Substitutions in a minibinder against an ABC-type transport auxiliary lipoprotein

The site posed a mixed chemical problem: a helical binder had to cover tyrosine rings while also satisfying polar loops, one of them distinctly acidic. The target was an ABC-type transport auxiliary lipoprotein component domain-containing protein from Gammaproteobacteria. All structures and effects on binding described here were computed, and none was measured at the bench.

Target sequence: MRYIIGIFVLMLTACSSQPEKTYYQLPDIYQTGVSAQVTTIQSAKKPQIWVQPIRLSSMLVNAGIVYQTTDINYTVANQHLWINPLDQQLQQNLISGLTKALPGTVVANQPVEDNLAKLTVTVNYFQGRYDGQIIISGDWIYTENNKVINQPFSLVLPQTEDGYPALVRTLGQGWEQVISDIAKAIQAQY

Starting binder, 66 residues: SIELEIRRIELIEEYLELKEERKALLAFIETLSSDAANYHELNMEVLGIGRRRYETMQKIKEAFAQ

Modelled complex:
């Protein structure tokens, strides 16, 4: 009985207005760092990490925020959009986060040193779900001379508030955790 | 206590009611075009019901841990 009244109120609201588009950026967690691409500490034993473009599954290439309403139904919002392409936002946060987590290591999207390691990250899921949680999943590959690290990631976090802003903040928290896990795995090689 | 048992029952009932609410909302959304003005707001409410169900389950766990 209560949900019927709630649905009716929502229908009346929809008839009265059309919402404007809203644009979102993932929280800027690591932007307080220095913008220099060259470390002031010369470590001859640590390669530069050359971060490749983020590989997104095809459903994440659209501008709209993706969410699941059932186990098999996916929706891409048409009025709640990423202000910049998601792959670019993820890459910038990844570079910033690794730079802070790995002091003395140059992390950049271009090769600026002779001794290089490559980092490729693939993101398959980056969405909200009908169970009140978000999912971020994919894998990353780190290649340094003869060494290859290939690790999957699958992260599920509860959303603490309703709505698109909370969804975006929770996705940002999840991406920060993935970055931290990557940093820890690379650091363990040092 | 009788008060704790009543709370446990009320939480379980809320959890089950939210499942029916979500099911009814999904059924209504299936009647809409994706171009309907409120389509995405209603779908976000589906996620919101899911979030409230998640919270109610945490409260159930807490009430049974006492």
């Amino acid at each position: 009985m209560r949900y019927i009244i709630g649905i009716f109120v929502l229908m009346l609201t929809a008839c009265s207005s059309q919402p404007e588009k809203t644009y979102y950026q993932l929280p800027d967690i690591y932007q307080t760092g220095v913008s220099a691409q060259v470390t002031t500490i010369q470590s001859a034993k640590k390669p530069q990490i050359w971060v490749q473009p983020i590989r997104l599954s095809s459903m994440l290439v659209n501008a709209g925020i993706v969410y699941q309403t059932t186990d098999i139904n996916y929706t891409v919002a048409n009025q709640h959009l990423w202000i910049n392409p998601l792959d670019q936002q993820l890459q910038q946060n990844l570079i910033s986060g690794l730079t802070k987590a790995l002091p003395g290591t140059v992390v950049a999207n271009q090769p600026v040193e002779d001794n290089l390691a490559k980092l490729t990250v693939t993101v398959n899921y980056f969405q909200g779900r009908y169970d009140g949680q978000i999912i971020i999943s994919g894998d990353w590959i780190y290649t340094e001379n003869n060494k290859v690290i290939n690790q999957p990631f699958s992260l599920v976090l509860p959303q603490t508030e309703d709505g698109y802003p909370a969804l975006v903040r929770t996705l940002g928290q999840g991406w920060e955790q993935v970055i931290s896990d990557i940093a820890k795995a690379i650091q363990a090689q040092y | 206590s009788i008060e704790l048992e009543i709370r446990r029952i009320e939480l379980i009932e809320e959890y089950l009611e939210l499942k029916e609410e979500r099911k009814a909302l999904l059924a209504f959304i299936e009647t809409l075009s994706s171009d309907a003005a409120n389509y995405h707001e209603l779908n976000m409410e589906v996620l919101g019901i899911g979030r409230r169900r998640y919270e109610t389950m945490q409260k159930i766990k807490e009430a049974f841990a006492q």

The binder's second helix made most of the starting contacts. Its His40, Asn43, Met44 and Leu47 lay across the region of target Tyr67, Tyr130 and Tyr164, while its Arg51 and Arg52 paired with target Asp162. Each design was made from, and compared with, the best sequence so far, called the parent sequence.

1. The first design had histidine in place of Glu41, a second-helix residue with no steady target contact. Predicted affinity was essentially unchanged, and the parent sequence stayed. The histidine found no lasting partner either, which probably explains the indifference.

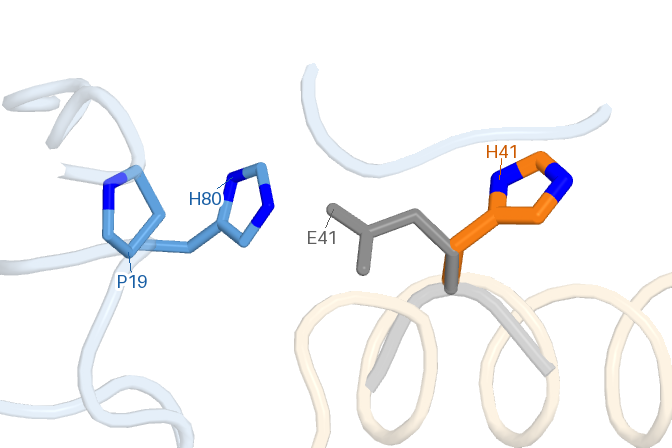
Histidine in place of Glu41 near target Pro19 and His80, with the old side chain gray, the new one orange and target residues blue. Here and below, any dashes link polar atoms that lie close in one sampled model; the description keeps to bonds found in a majority of the models.

2. Phenylalanine in place of Tyr39 came with aspartate in place of Leu47. The tyrosine had grazed target Thr75, while the leucine had rested against target Tyr67, Thr69 and Gly128 through Tyr130. The predicted loss was large, and no reliable binding arrangement emerged. Burying a carboxylate where leucine had been was the likelier cause, though neither substitution was tested alone.

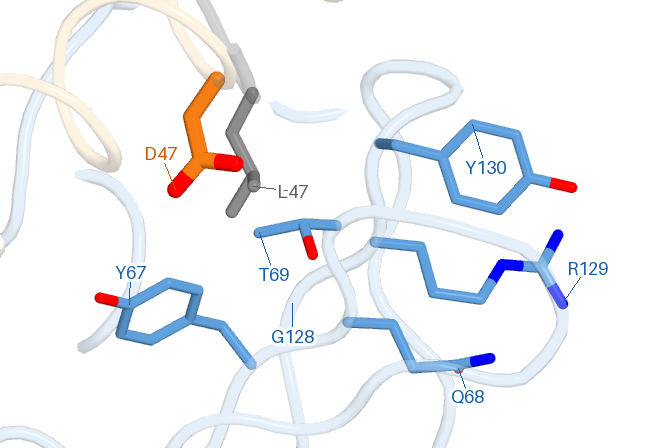
Aspartate in place of Leu47, with target Tyr67, Thr69, Arg129 and Tyr130.

3. This design put alanine in place of Arg22, leucine in place of both Phe28 and Ala37, and asparagine in place of Arg52. Only the arginines had made steady contacts, Arg22 hydrogen-bonding to the backbone of target Tyr130 and Arg52 pairing with target Asp162. Predicted affinity was far lower, and the binder could not be placed confidently. Removing two positive charges beside an acidic surface may have contributed.

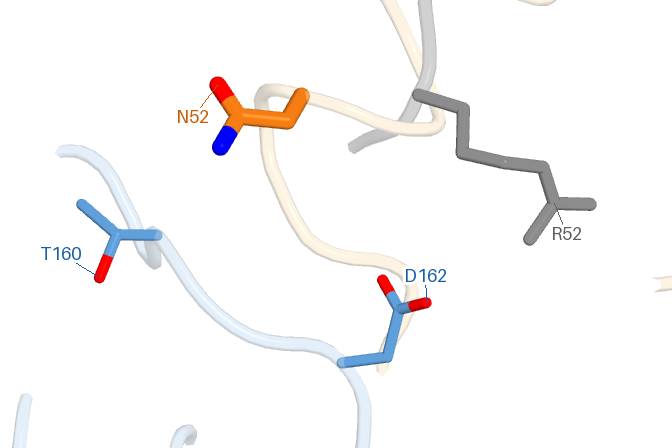
Asparagine in place of Arg52, with target Thr160 and Asp162.

4. Next came tryptophan in place of Asn43, which had lain against target Tyr67 and Thr69. This gave a predicted gain and became the parent sequence. The indole met the same residues, presumably covering them more fully than the small amide had. Elsewhere, binder Glu41 gained a hydrogen bond to target His80, while binder Arg22 lost its hydrogen bond and Leu26 its contact with target Thr70.

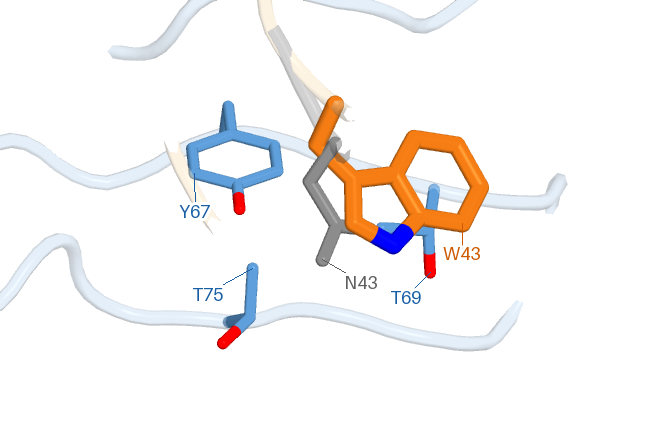
Tryptophan in place of Asn43, with target Tyr67, Thr69 and Thr75.

5. Valine in place of Arg22 accompanied serine in place of His40. The arginine now only brushed target Tyr130, but the histidine hydrogen-bonded to target Tyr67 and lay against it, Ala77 and Asn78. A large predicted loss followed. Val22 made no steady contact, and Ser40 kept only target Ala77 and a backbone hydrogen bond to target Tyr164. Serine was probably too small to fill the ring's space.

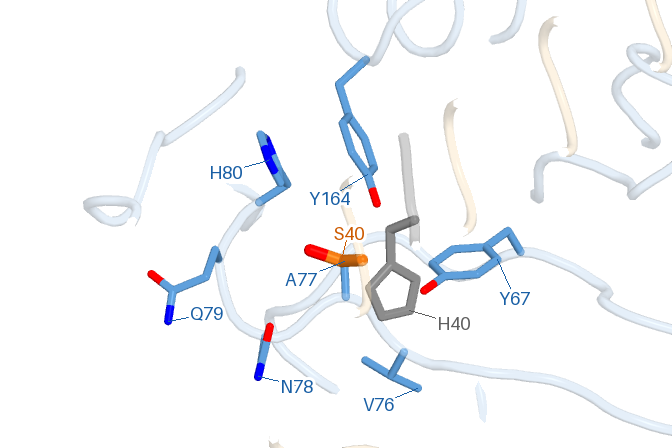
Serine in place of His40, with target Tyr67, Ala77, Asn78 and Tyr164.

6. The substitutions were histidine in place of Arg22, alanine in place of Glu41, proline in place of Gly48 and lysine in place of Arg51. Arg22 and Gly48 had made glancing contacts, and Glu41 had bonded to target His80. Arg51 had run along target Gly132 and Gln159 through Glu161, bonding to the Thr160 backbone and pairing with Asp162. Predicted affinity was much lower, with no dependable complex. Proline may have disrupted the helix, and lysine cannot reproduce arginine's spread of hydrogen bonds.

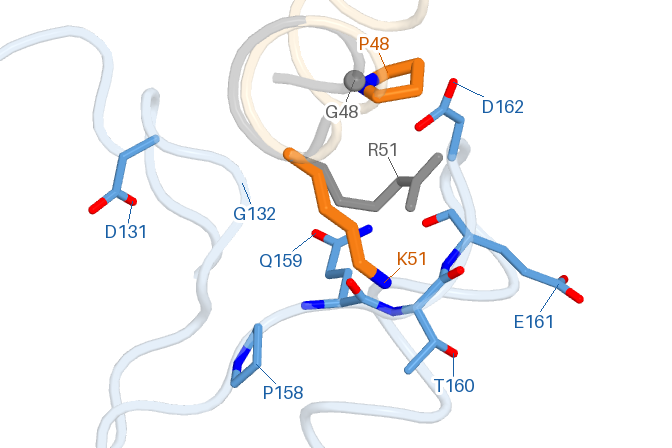
Lysine in place of Arg51 and proline in place of Gly48, with target Gly132 and Gln159 through Asp162.

7. Histidine in place of Met44 was combined with threonine in place of Arg51. The methionine had covered target Gly163 and Tyr164, next to the arginine's salt bridge with target Asp162. The result was a large predicted loss, leaving the binder's position uncertain. Plausibly both mattered, since histidine is more polar than methionine and threonine has neither arginine's reach nor its charge.

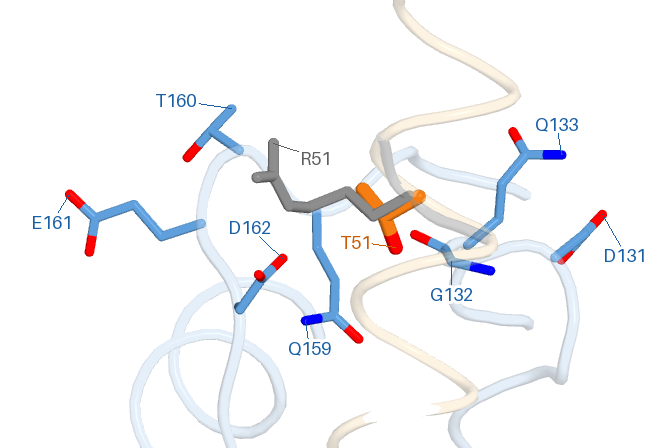
Threonine in place of Arg51, with target Gly132, Thr160 and Asp162.

8. In the loop between the helices, this design had proline in place of Ala37, which had touched target Pro19. Predicted affinity held about level, and the substitution was not kept. The proline only skimmed target Gln18, suggesting that this edge of the interface contributed little.

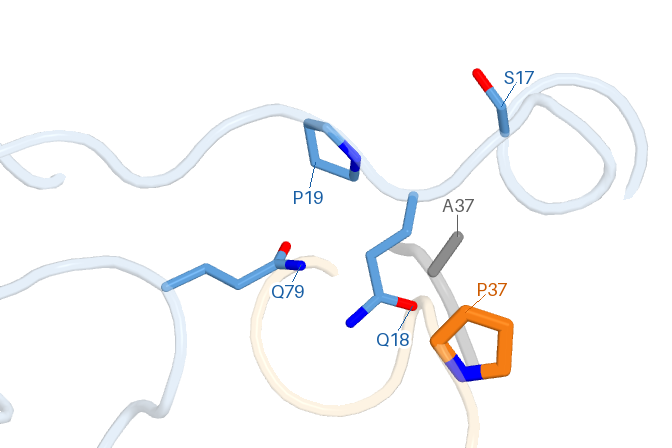
Proline in place of Ala37, with target Gln18, Pro19 and Gln79.

9. Tyrosine in place of Glu41, the partner of target His80, came with glutamate in place of Leu47, which had contacted target Tyr67, Arg129 and Tyr130. Predicted affinity was far lower, and no convincing complex formed. As in design 2, an acid at position 47 seemed ill suited to the aromatic surroundings, although again it was not the only change.

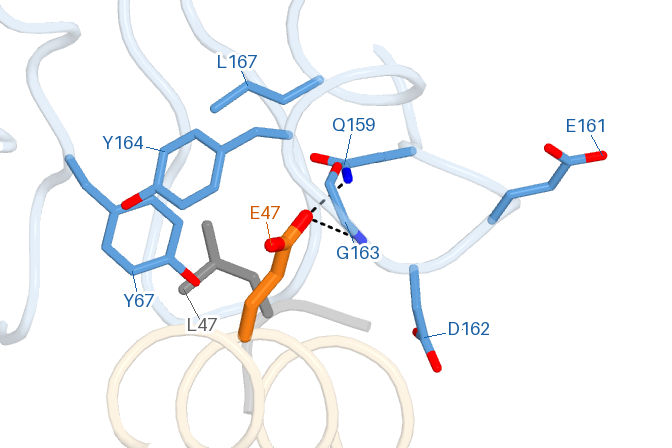
Glutamate in place of Leu47, with target Tyr67, Asp162 and Tyr164.

10. Here the sole substitution was tyrosine in place of His40, whose ring had hydrogen-bonded to target Tyr67. There was no appreciable predicted gain or loss, so the parent sequence remained. Tyr40 left target Tyr67 and spread over target Thr75, Ala77, Asn78 and Gln79, keeping the backbone bond to Tyr164. Broader packing apparently offset the missing hydrogen bond.

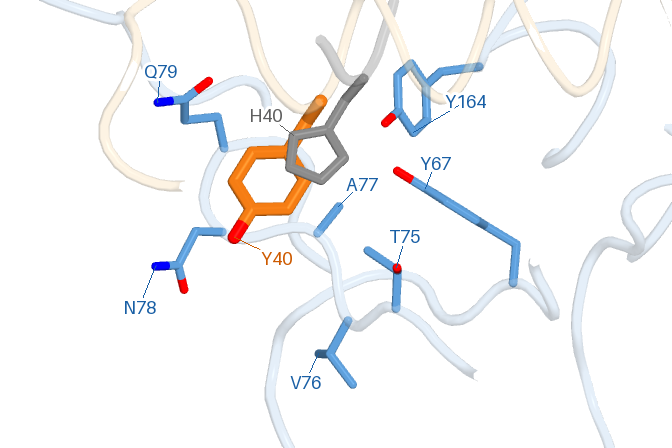
Tyrosine in place of His40, with target Tyr67 and Thr75 through Gln79.

11. This design carried leucine in place of both Ala37 and Arg52, phenylalanine in place of His40 and glutamine in place of Glu41. Ala37 had touched target Pro19, while His40, Glu41 and Arg52 had made polar links to target Tyr67, His80 and Asp162, respectively. The predicted loss was large, with no trustworthy placement. Disturbing these links together may have cost more than the added hydrophobic surface could repay.

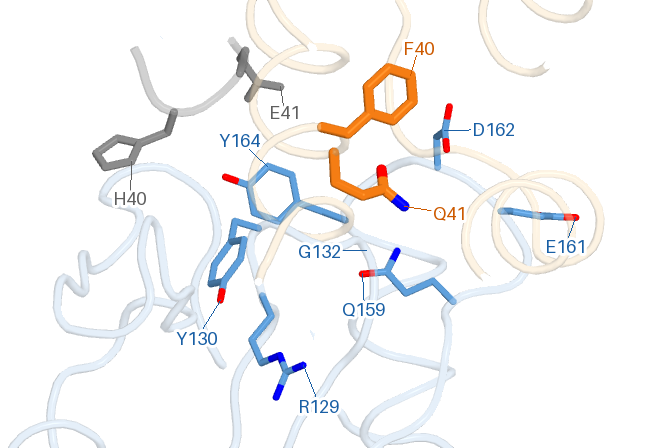
Phenylalanine in place of His40 and glutamine in place of Glu41, with target Tyr130, Asp162 and Tyr164.

12. Proline in place of Ala37 and alanine in place of Asn38 were joined by tyrosine in place of both His40 and Val46. Ala37 had touched target Pro19, Asn38 had no steady partner, His40 had bonded to target Tyr67, and Val46 had scarcely reached target Tyr130. Predicted affinity was higher, and all four entered the parent sequence. The loop residues made no steady contact, and Tyr40 sat as in design 10. Tyr46 lay against target Thr69 and Tyr130 and hydrogen-bonded to the Thr69 backbone. It offered a plausible explanation, since Pro37 and Tyr40 had each been neutral alone, but its effect was not isolated.

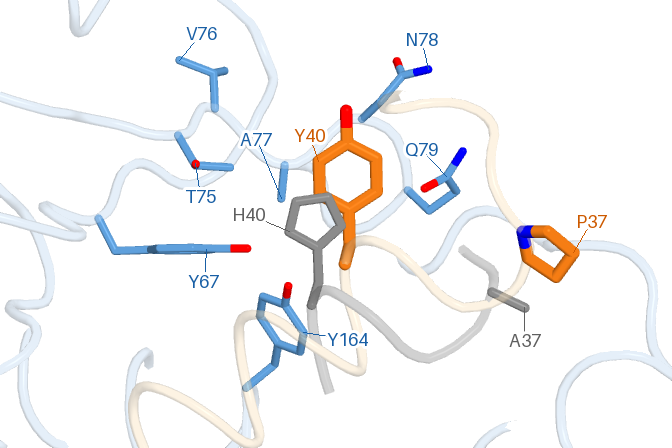
Tyrosine in place of His40 and proline in place of Ala37, with target Tyr67, Thr75 through Gln79 and Tyr164.

13. The first helix received tyrosine in place of Arg22, valine in place of Ala24 and methionine in place of Phe28, and the second received tryptophan in place of Gly50. Arg22 had regained its bond to the target Tyr130 backbone, Gly50 had lightly touched target Tyr130 through Gly132, and the others had no steady contacts. Predicted affinity was much lower, and the binding geometry was unresolved. There may have been no room for an indole where glycine faced the target loop.

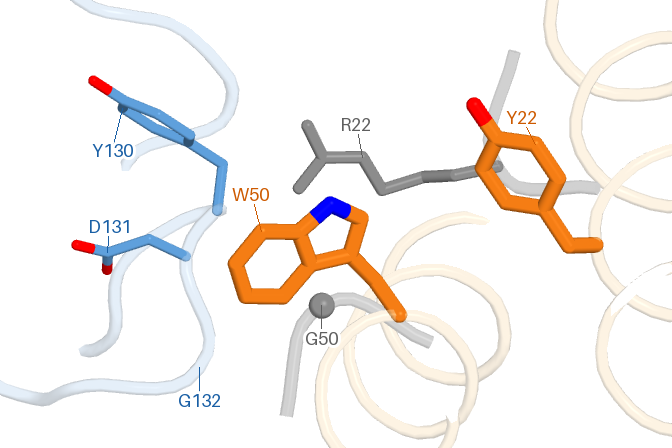
Tryptophan in place of Gly50 and tyrosine in place of Arg22, with target Tyr130, Asp131 and Gly132.

14. Two starting residues returned, histidine in place of Tyr40 and asparagine in place of Trp43. The tyrosine had covered target Thr75 and Ala77 through Gln79, and the tryptophan target Tyr67 and Thr69. This brought a large predicted loss. His40 bonded to target Tyr67 again and Asn43 kept the indole's neighbors, but the hydrogen bonds to target His80 and Tyr164 disappeared. Given designs 4 and 10, losing the tryptophan probably mattered more.

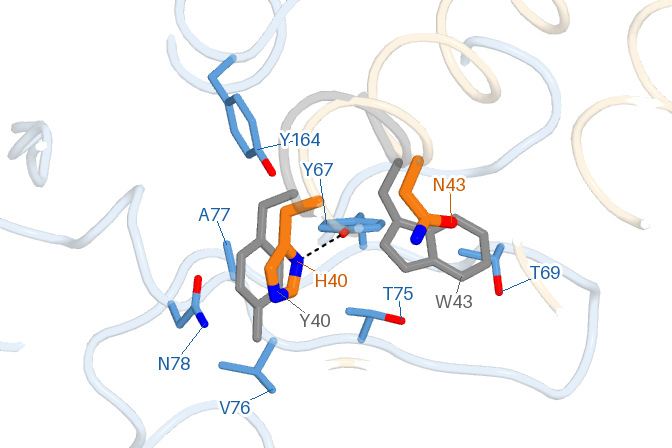
Histidine in place of Tyr40 and asparagine in place of Trp43, with target Tyr67, Thr69, Ala77 and Asn78.

15. Lysine in place of Met44 was paired with isoleucine in place of Arg51. The methionine had nestled against target Tyr67, Gly163 and Tyr164, and the arginine along the loop bearing target Asp162. Predicted affinity was far lower, with no well-defined complex. The pair likely reversed the chemistry needed, offering charge to aromatic rings and hydrocarbon to an acidic loop.

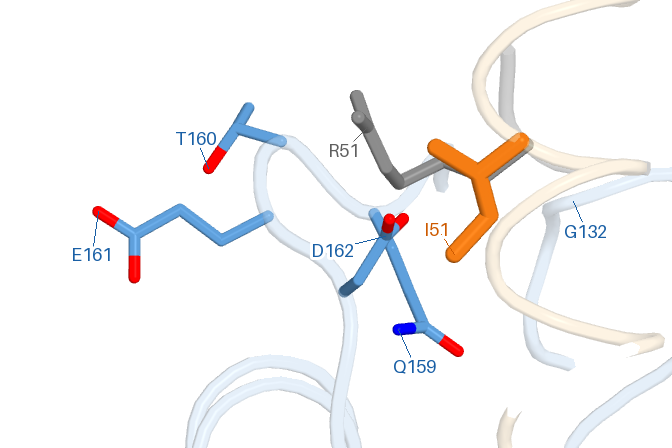
Isoleucine in place of Arg51, with target Gly132 and Gln159 through Asp162.

16. This design put aspartate in place of Ser34, a loop residue without a steady target contact. Predicted affinity hardly moved, and serine was retained. The aspartate also stayed clear of the target, presumably leaving its charge in solvent.

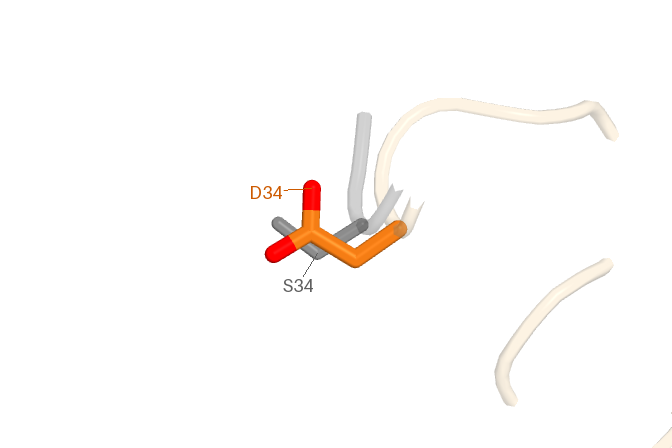
Aspartate in place of Ser34, with no target residue close enough to be drawn.

17. Phenylalanine in place of Arg22 came with isoleucine in place of Leu47. The arginine had bonded to the backbone of target Tyr130, and the leucine had touched target Tyr67 and Tyr130. A predicted gain made this the parent sequence. Phe22 now lay against target Tyr130, Ile47 kept target Tyr67, and binder Leu26 recovered target Thr70, although packing against target Pro158 and Thr160 lapsed. The two substitutions may have divided the hydrophobic surface more effectively, but their contributions could not be separated.

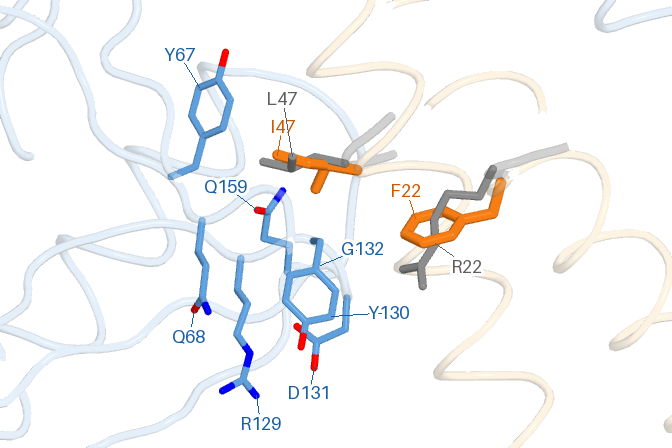
Isoleucine in place of Leu47 and phenylalanine in place of Arg22, with target Tyr67, Arg129 and Tyr130.

18. This design had aspartate in place of Pro37, leucine in place of Trp43 and phenylalanine in place of both Tyr40 and Gly50. Pro37 had no steady partner, Tyr40 had covered the region of target Ala77, Trp43 had lain on target Tyr67 and Thr69, and Gly50 had grazed target Tyr130 and Asp131. The predicted loss was large, and no reliable contacts could be assigned. Removal of the indole and crowding at position 50 were both plausible causes.

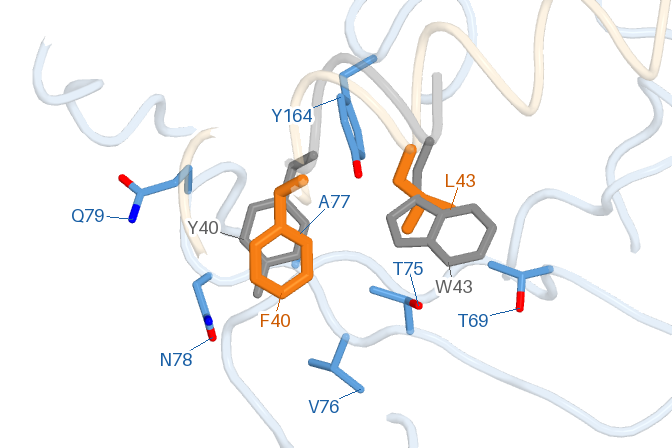
Phenylalanine in place of Tyr40 and leucine in place of Trp43, with target Thr69, Thr75 through Gln79 and Tyr164.

Design 17 was the best overall, with a confidently modelled interface and far higher predicted affinity than the start. It carried Phe22, Pro37, Ala38, Tyr40, Trp43, Tyr46 and Ile47.

Final binder: SIELEIRRIELIEEYLELKEEFKALLAFIETLSSDAPAYYELWMEYIGIGRRRYETMQKIKEAFAQ

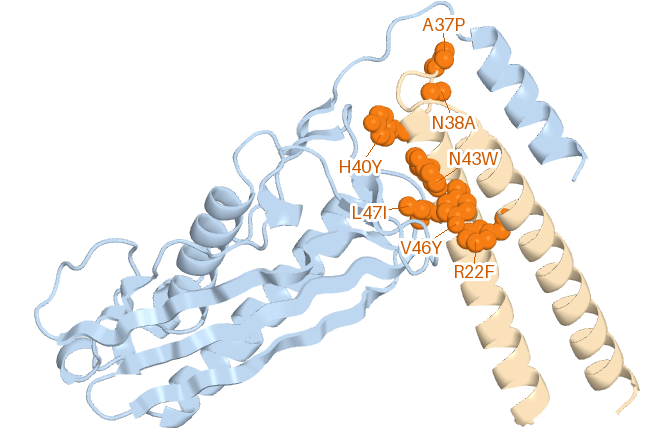
The whole final complex, with the target pale blue, the binder pale orange and side chains that differ from the start as orange spheres.

For this target, the predictions favored a hydrophobic, aromatic-rich binder face with polar anchors on either side. Binder Trp43, Met44 and an aliphatic residue at 47 covered target Tyr67, with tryptophan the best-supported single choice. Binder Phe22 and Tyr46, each introduced alongside other changes, covered target Tyr130. At position 40, histidine and tyrosine served about equally. The anchors were binder Glu41, bonded to target His80, and binder Arg51 and Arg52, paired with target Asp162. Single changes in the binder's loop mattered little.

The predictions disfavored designs with an acid at 47, a polar or charged residue at 44, serine at 40, proline at 48, a bulky ring at 50, or replacements for Trp43, Arg51 or Arg52. All of these came in combination with other substitutions, so each remained an inferred risk.